Substitutions in a minibinder against a DUF1428 protein

The target was a DUF1428 domain-containing protein from Rhodobacterales, possibly a single domain of it.

Target sequence: MDFIDCMLAPVDATRLDAYKDFAAKVDAAFIKHGALEVVDCLAEDVPDGEVTSLPKAVALKEGEVVGFAWIRWPSREVRDAAYEKVFSEDPSLNEFPFDGKRMIFGGFTPIVDLMAN

Starting binder, a 94-residue minibinder: SEERAEALAELALELFERAGYNISDEERERQAKVLREVFEEMMESASSGSSFLFINIQVEDGELFAYYYSSSGSEIYQISITFEELKELAEARN

This is the structural model for those sequences.
């Protein structure tokens, strides 16, 4: 059963190139270690919300944009093993180009999984 | 693992040095030992009965922060140590 990881982070708008470089490296490493698909994004049209929102979820500060990423894994087992390898093979990836305190991360089981032809 | 804790300790010392802290070669080895022990305890605690996923480390205002997740908890764990505390712990070990 495929497994999905989701990540949200507050990214300083003056450091988008550093974020993109980090994402390219870590996402390539996830693919190398068994991820089926990785998509990493920066906010384009994200509502501020009243009760809640993506900006509120990461305690977004002035001058920041929301980063959003997801990873598709072929199984929970492949996913768990991959994280160990990715972050031990390149220890520099343990320094994030954003405030790790406000990062949000979680794993999900797909309940609907459709693809257009 | 010991290798992962060693690599994190070295990265942490690099982050302190980039923040402007001077570390002699002798102090560096003692401080690296303290940090390896901190990261080993953290990883052991976080991965009890589960897989260790990842850790973020950063230095802010002379303080090292570590934020990490394990597969069983899916929690962000936080520890911190100031450079002054690191020096004190390193001196206390010899």
């Amino acid at each position: 059963m495929d497994f999905i990881d989701c990540m949200l982070a507050p990214v300083d708008a003056t450091r988008l190139d550093a974020y993109k470089d980090f994402a390219a490296k870590v996402d390539a490493a996830f693919i190398k270690h068994g991820a089926l698909e990785v998509v990493d994004c920066l906010a384009e049209d994200v509502p501020d919300g009243e009760v809640t929102s993506l900006p509120k979820a990461v305690a977004l500060k002035e001058g920041e944009v929301v980063g959003f990423a997801w990873i598709r894994w072929p199984s929970r087992e492949v996913r768990d093993a991959a994280y160990e390898k990715v972050f031990s093979e390149d220890p520099s990836l343990n320094e994030f180009p954003f405030d790790g305190k406000r990062m949000i991360f979680g794993g999900f089981t797909p309940i609907v999984d459709l693809m257009a032809n | 693992s010991e290798e992962r804790a060693e690599a994190l300790a070295e990265l942490a010392l690099e982050l302190f040095e980039r923040a402007g802290y001077n570390i002699s070669d002798e102090e560096r080895e003692r401080q690296a030992k303290v940090l390896r022990e901190v990261f080993e305890e953290m990883m052991e605690s976080a991965s009890s009965g589960s897989s260790f996923l990842f850790i973020n480390i950063q230095v802010e205002d002379g303080e090292l922060f570590a934020y990490y997740y394990s597969s069983s908890g899916s929690e962000i764990y936080q520890i911190s140590i100031t450079f002054e505390e690191l020096k004190e712990l390193a001196e206390a070990r010899n």

The site comprised helical residues such as Y83, E84, F87 and N94, a loop bearing E95 and F96, nearby G100, K101 and M103, and F105 on a strand. The binder faced it with its first helix and first two strands. All structures were computed, and each change in binding reflects how a structure prediction model rated the interface, not a measurement. Every design was made from the best so far, called the reference, and compared with it.

Design 1 changed L to I at position 53 and Y to F at position 67, and was a better predicted binder. In the first strand, position 53 lost its contact with target Y83. In the second, F67 kept the tyrosine's contact with target K101 but left G100, whose backbone now hydrogen-bonded to binder Y69. These shifts did not clearly explain the gain. Both substitutions entered the reference.

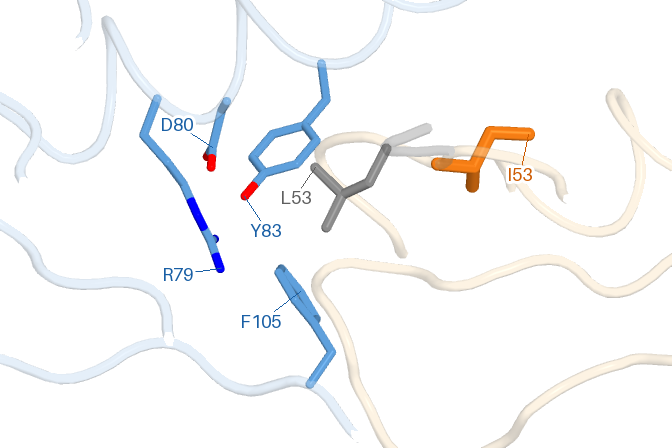
L to I at position 53 near target Y83 and F105, with the old side chain gray, the new one orange and target residues blue. Only one of the repeated predictions is pictured each time, with dashes for its possible hydrogen bonds; only those that persist from model to model count as bonds in the text.

Design 2 combined Q to L at position 58, E to R at 60 and F to R at 67. Computed binding went down. Leucine could not make the glutamine's hydrogen bonds to target D99 and G100, and R60 lost a salt bridge to target K101. R67 also set a positive charge beside that lysine, probably unfavorably.

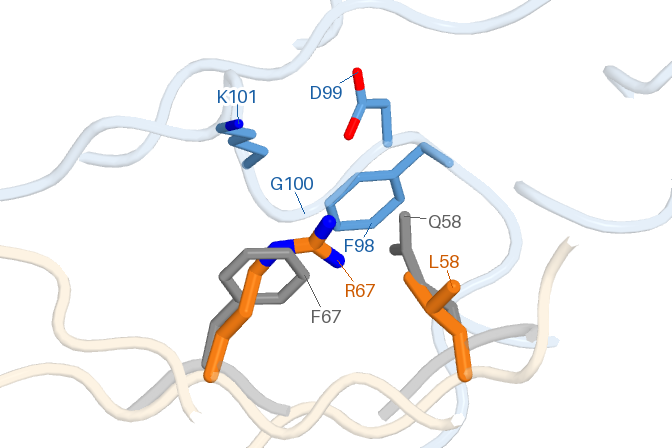
Q to L at position 58 and F to R at 67, with target D99, G100 and K101.

With L to H at position 15 and F to D at 67, design 3 came out behind in the prediction. H15, in the first helix, hydrogen-bonded to target E95, and D67 formed a salt bridge with target K101. However, binder Q58 lost its hydrogen bonds to the target, which may have outweighed the new pairings.

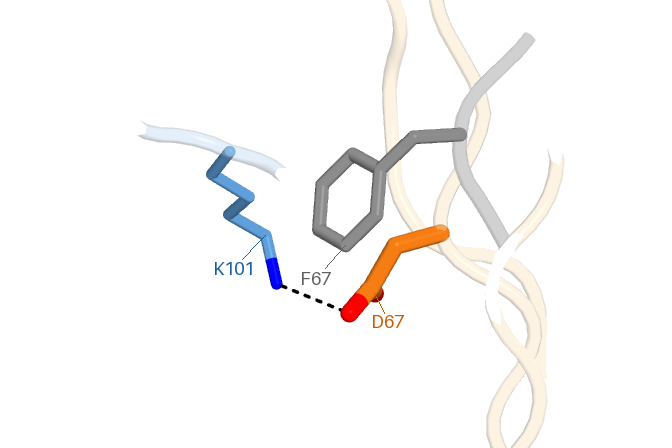
F to D at position 67, with target K101.

Design 4 altered the first strand: F to L at position 54, I to V at 55 and I to Y at 57. It was a poorer predicted binder. F54 had lain against target Y83, F87, F96, M103 and F105, whereas leucine reached only F87, suggesting that this hydrophobic patch needed a broader side chain. Y57 retained the backbone hydrogen bond to target N94.

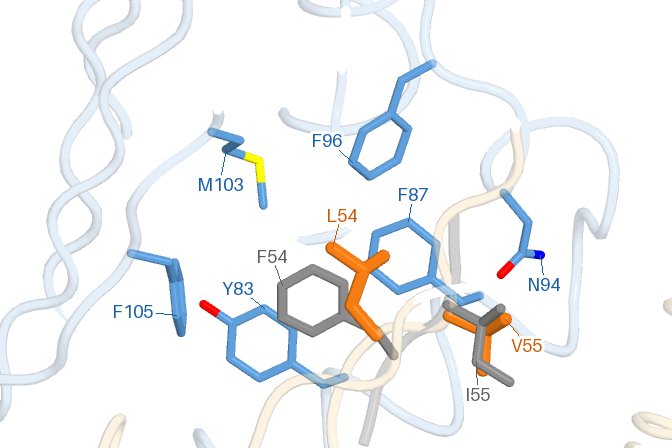
F to L at position 54 and I to V at 55, with target Y83, F87, F96 and F105.

In design 5, L to G at position 8, N to K at 56 and Y to N at 69 lowered computed binding. Glycine gave up the first helix's leucine contact with target N94, lysine lost a hydrogen bond to that residue's backbone, and N69 no longer covered target F96 and M103. Any of these losses could have mattered.

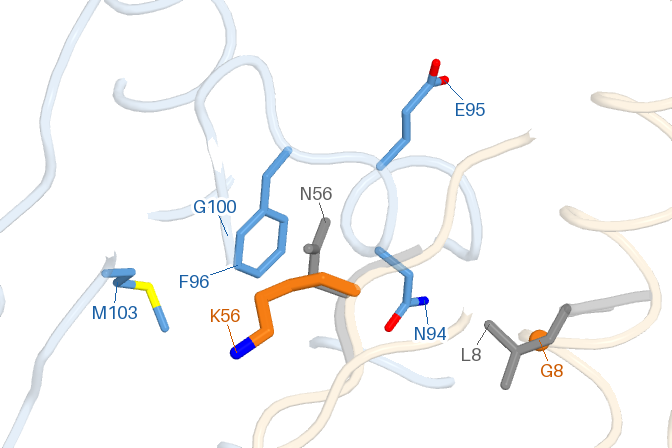
N to K at position 56 and L to G at 8, with target N94 and F96.

Design 6 carried R to W at position 4, E to R at 44 and I to V at 55, and came out ahead in the prediction. R4, early in the first helix, had only grazed the target. Tryptophan spread across target E84, F87, S88 and N94 and hydrogen-bonded to N94. It was the likeliest contributor, since R44, in the second helix, made no lasting contact and position 55 remained marginal. All three were kept.

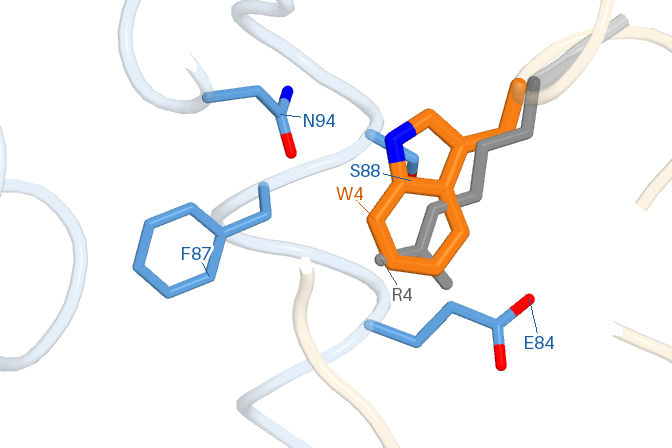
R to W at position 4, with target E84, F87, S88 and N94.

Design 7 introduced L to H at position 11, F to I at 52 and N to Q at 56. Computed binding went up. H11 exchanged the leucine's contact with target N94 for P91, S92 and a hydrogen bond to E95. Loop residue I52 kept most of the phenylalanine's packing. Glutamine, one carbon longer than asparagine, traded the target's N94 backbone for hydrogen bonds to the backbone of F96, F98 and G100, plausibly anchoring that loop. This became the reference.

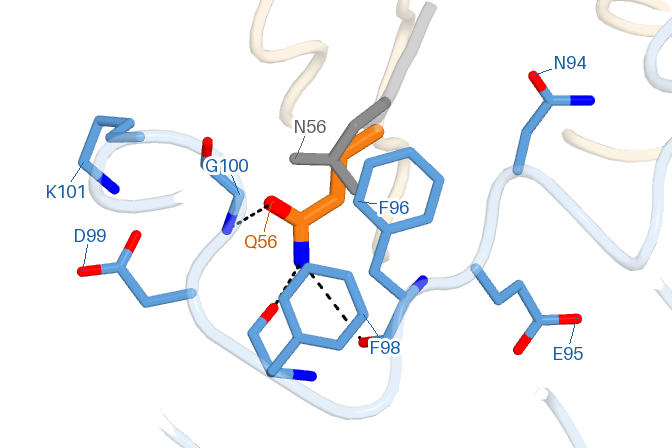
N to Q at position 56, with target F96, F98 and G100.

Design 8 made the substitutions L to R at position 15, S to G at 51, F to D at 67 and Y to W at 69, giving a better predicted binder. R15 formed a salt bridge with target E95, replacing one from binder R18, and D67 paired with target K101. W69 covered target F96 and G100 as well as M103, while loop position 51 stayed clear of the target. D67 had also appeared in design 3, so its value may have depended on its neighbors. All four were carried forward.

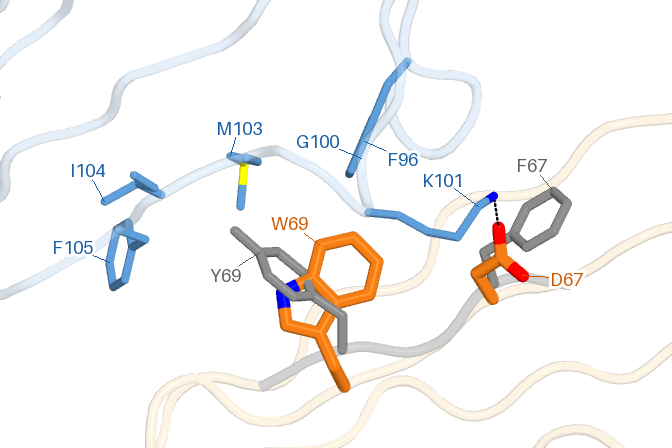
Y to W at position 69 and F to D at 67, with target F96, G100, K101 and M103.

Design 9 changed the first helix by E to F at position 3, L to F at 8 and R to N at 15. It fell far behind in the prediction, with no reliable placement of the binder. Asparagine could not replace the charge pairing with target E95, and F8 may have crowded target N94, but neither idea could be checked.

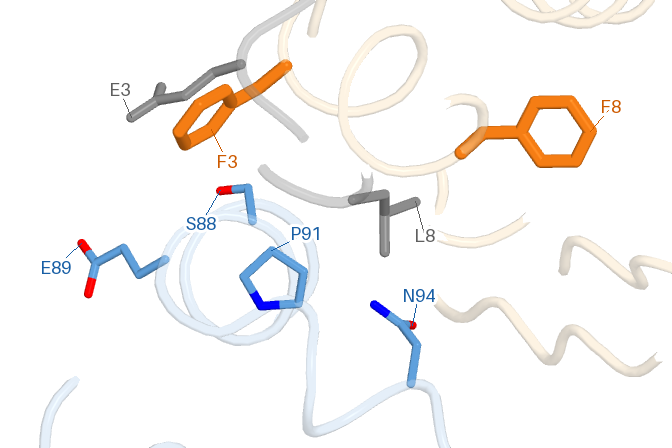
E to F at position 3 and L to F at 8, with target S88, P91 and N94.

Design 10 joined S to K at position 1, Q to L at 56, I to Y at 57 and Q to D at 78. Computed binding dropped sharply. L56 still touched target F96 but had no amide to bond with the loop backbone, a likely cause. K1 lost a backbone hydrogen bond to target E84, Y57 preserved the isoleucine's contacts, and third-strand D78 lay clear of the target.

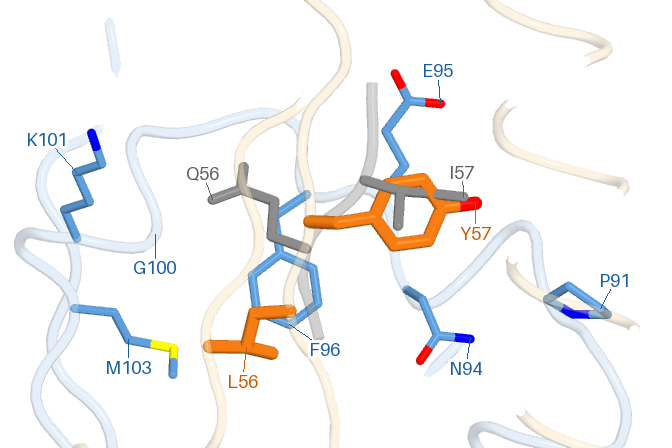
Q to L at position 56 and I to Y at 57, with target N94, E95, F96 and G100.

F to H at position 54 and D to E at 67 made design 11 a much poorer predicted binder. The smaller, more polar histidine lost target Y83. The longer glutamate kept the salt bridge to target K101 but approached the like charge of D99. Both may have contributed.

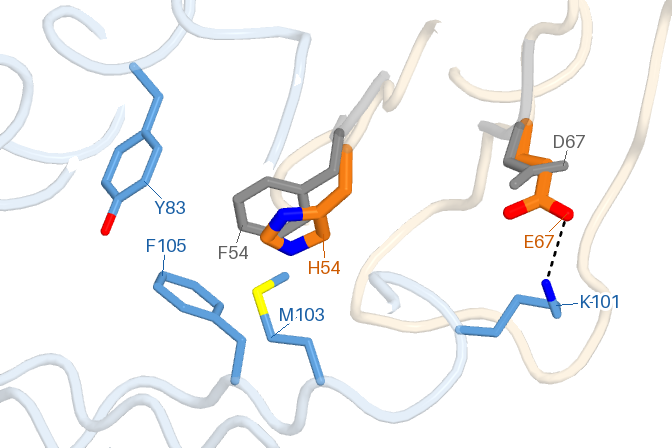
F to H at position 54 and D to E at 67, with target Y83, K101, M103 and F105.

Design 12, with R to E at position 18, I to L at 23 and V to I at 38, left computed binding essentially unchanged, and the reference stood. These positions, in the first helix, a loop and the second helix, made no sustained target contact before or after.

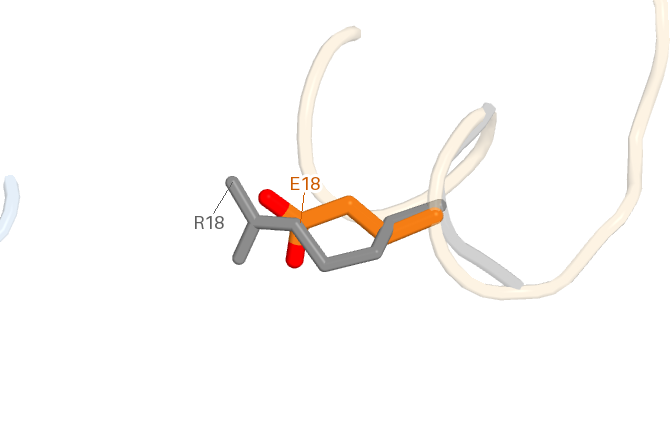
R to E at position 18, with no target residue near enough to draw.

Design 13 brought A to S at position 7, I to R at 52, I to L at 57 and Q to K at 58, and came out far behind in the prediction. R52 gained a salt bridge with target D5 but sat near target R79, where repulsion was plausible. L57 lost target E95, and binder W69 slipped off target F96 and M103. S7 added a hydrogen bond to the target's S88 backbone, while K58 stayed unengaged.

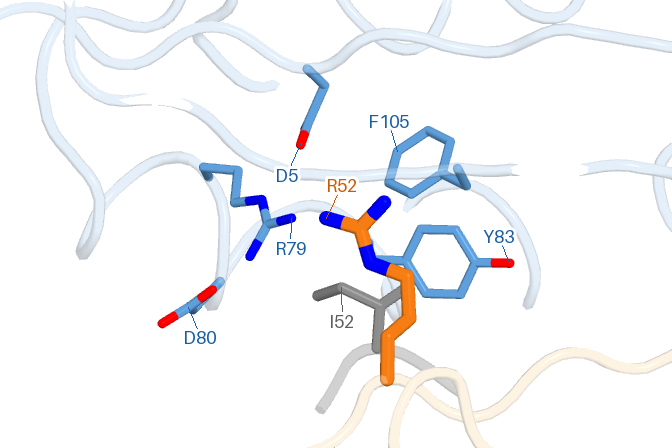
I to R at position 52, with target D5, R79, Y83 and F105.

In design 14, V to A at position 55 and Q to I at 56 sent computed binding steeply down. No dependable complex emerged. V55 had hardly met the target, so losing the glutamine's hydrogen bonds was the more apparent explanation, although alanine might also have weakened the strand.

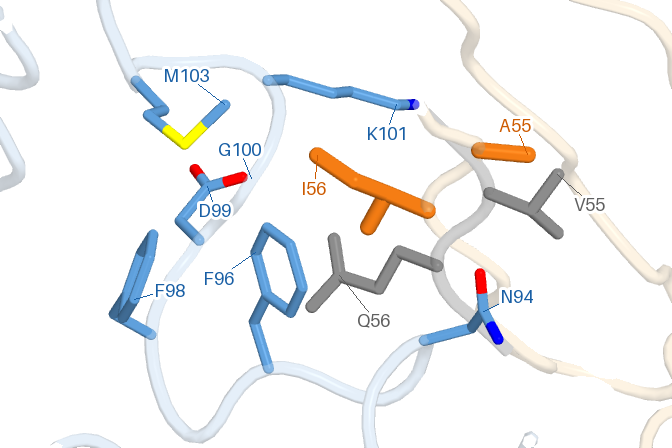
Q to I at position 56 and V to A at 55, with target F96, F98 and G100.

Design 15 combined A to G at position 7, I to V at 52, Q to I at 56 and D to E at 67. It was a poorer predicted binder. I56 rested on target F96 and G100 without hydrogen bonding, again suggesting that packing could not replace the amide. E67 lost the salt bridge to target K101 and G7 withdrew from target S88, whereas V52 kept the isoleucine's contacts.

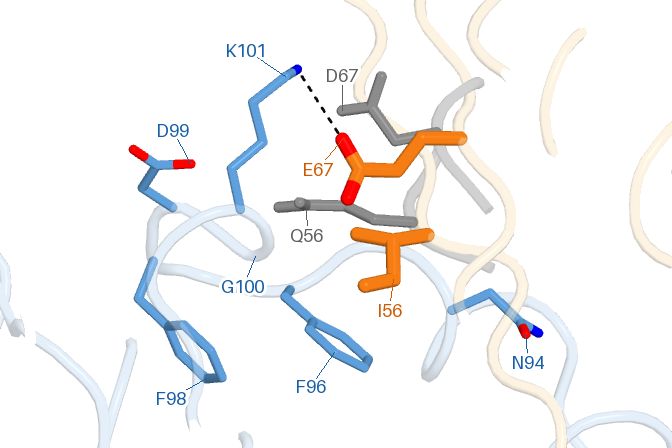
Q to I at position 56 and D to E at 67, with target F96, G100 and K101.

Design 16 had E to Y at position 3, S to Q at 50 and F to W at 54. It came out about level in the prediction and was not adopted. W54 kept the phenylalanine's contacts and added target F87, consistent with a preference for large aromatic rings. Y3 settled against target S88, and loop residue Q50 stayed off the target.

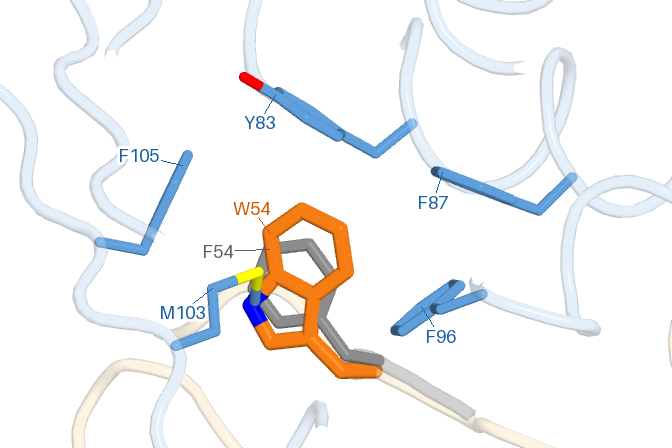
F to W at position 54, with target Y83, F87, M103 and F105.

With A to H at position 7, F to A at 54 and I to M at 76, design 17 was a far poorer predicted binder and could not be placed with confidence. Alanine presumably left the hydrophobic patch uncovered. Histidine may also have been too bulky beside target S88 and P91, and the effect at loop position 76, previously against target K101, was unknown.

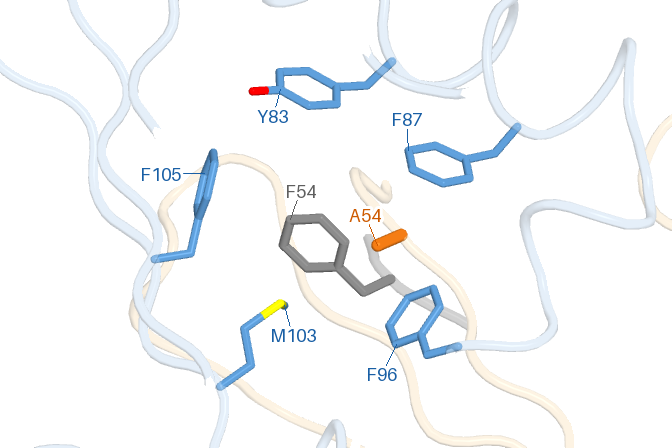
F to A at position 54, with target Y83, M103 and F105.

Design 18 changed H to Y at position 11, R to L at 15 and F to H at 83. Computed binding held roughly steady, leaving the reference in place. Y11 reproduced the histidine's packing and its hydrogen bond to target E95. L15 lost its salt bridge to E95, but binder R18 took it over, perhaps compensating. Position 83, in the binder's third helix, remained outside the interface.

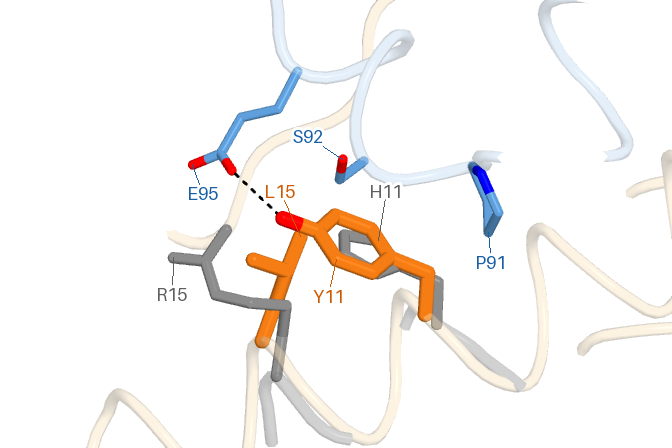
H to Y at position 11 and R to L at 15, with target P91, S92 and E95.

Design 19, with F to N at position 54 and V to F at 55, came out well behind in the prediction, a large loss. The small, polar N54 left the hydrophobic patch, and F55 only brushed the target. Binder I53 moved onto target F96, M103 and F105, apparently an inadequate replacement, while Q56 and W69 each lost an interaction with F96.

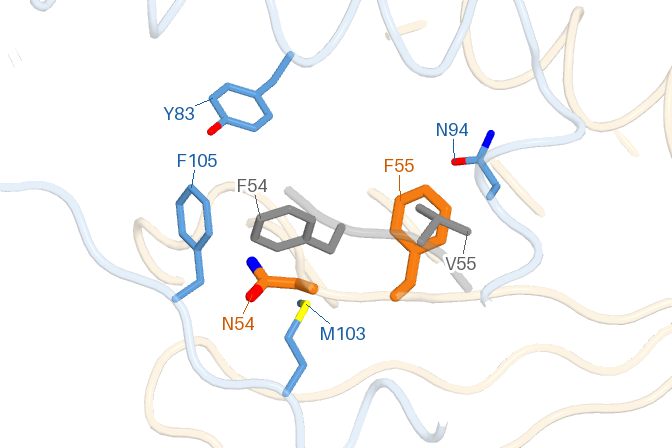
F to N at position 54 and V to F at 55, with target Y83, M103 and F105.

The best overall was design 8, which included the substitutions of designs 1, 6 and 7. It was a far better predicted binder than the start, with a confidently modelled interface.

Final sequence: SEEWAEALAEHALERFERAGYNISDEERERQAKVLREVFEEMMRSASSGSGIIFVQIQVEDGELFADYWSSSGSEIYQISITFEELKELAEARN

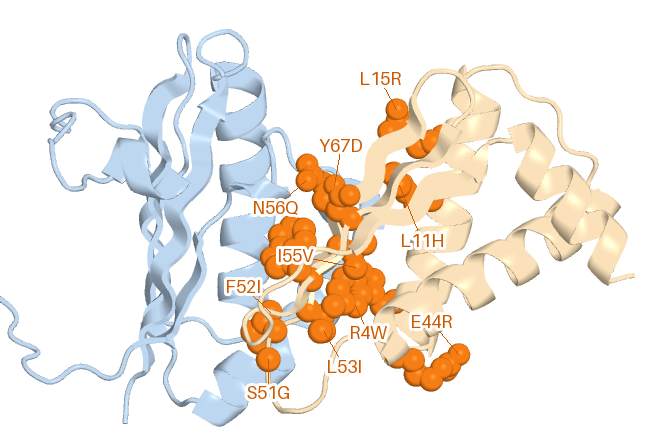
The final complex, with the target pale blue, the binder pale orange and side chains that differ from the start as orange spheres.

The predictions favored a large aromatic residue, F or W, at binder position 54 over target Y83, M103 and F105, and glutamine at 56 to hydrogen-bond with the target's loop backbone. Around these, they favored tryptophan at 4 and 69, small alanine at 7, leucine at 8, an uncharged hydrophobic residue at 52, and the backbone hydrogen bond from 57 to target N94. Target E95 was best met by H or Y at 11 and an arginine at 15 or 18, and target K101 by aspartate at 67. They disfavored designs with smaller or polar residues at 54, aliphatic residues at 56, glutamate at 67, or positive charge beside target R79 or K101. Because substitutions always came in groups, each preference remained an inference.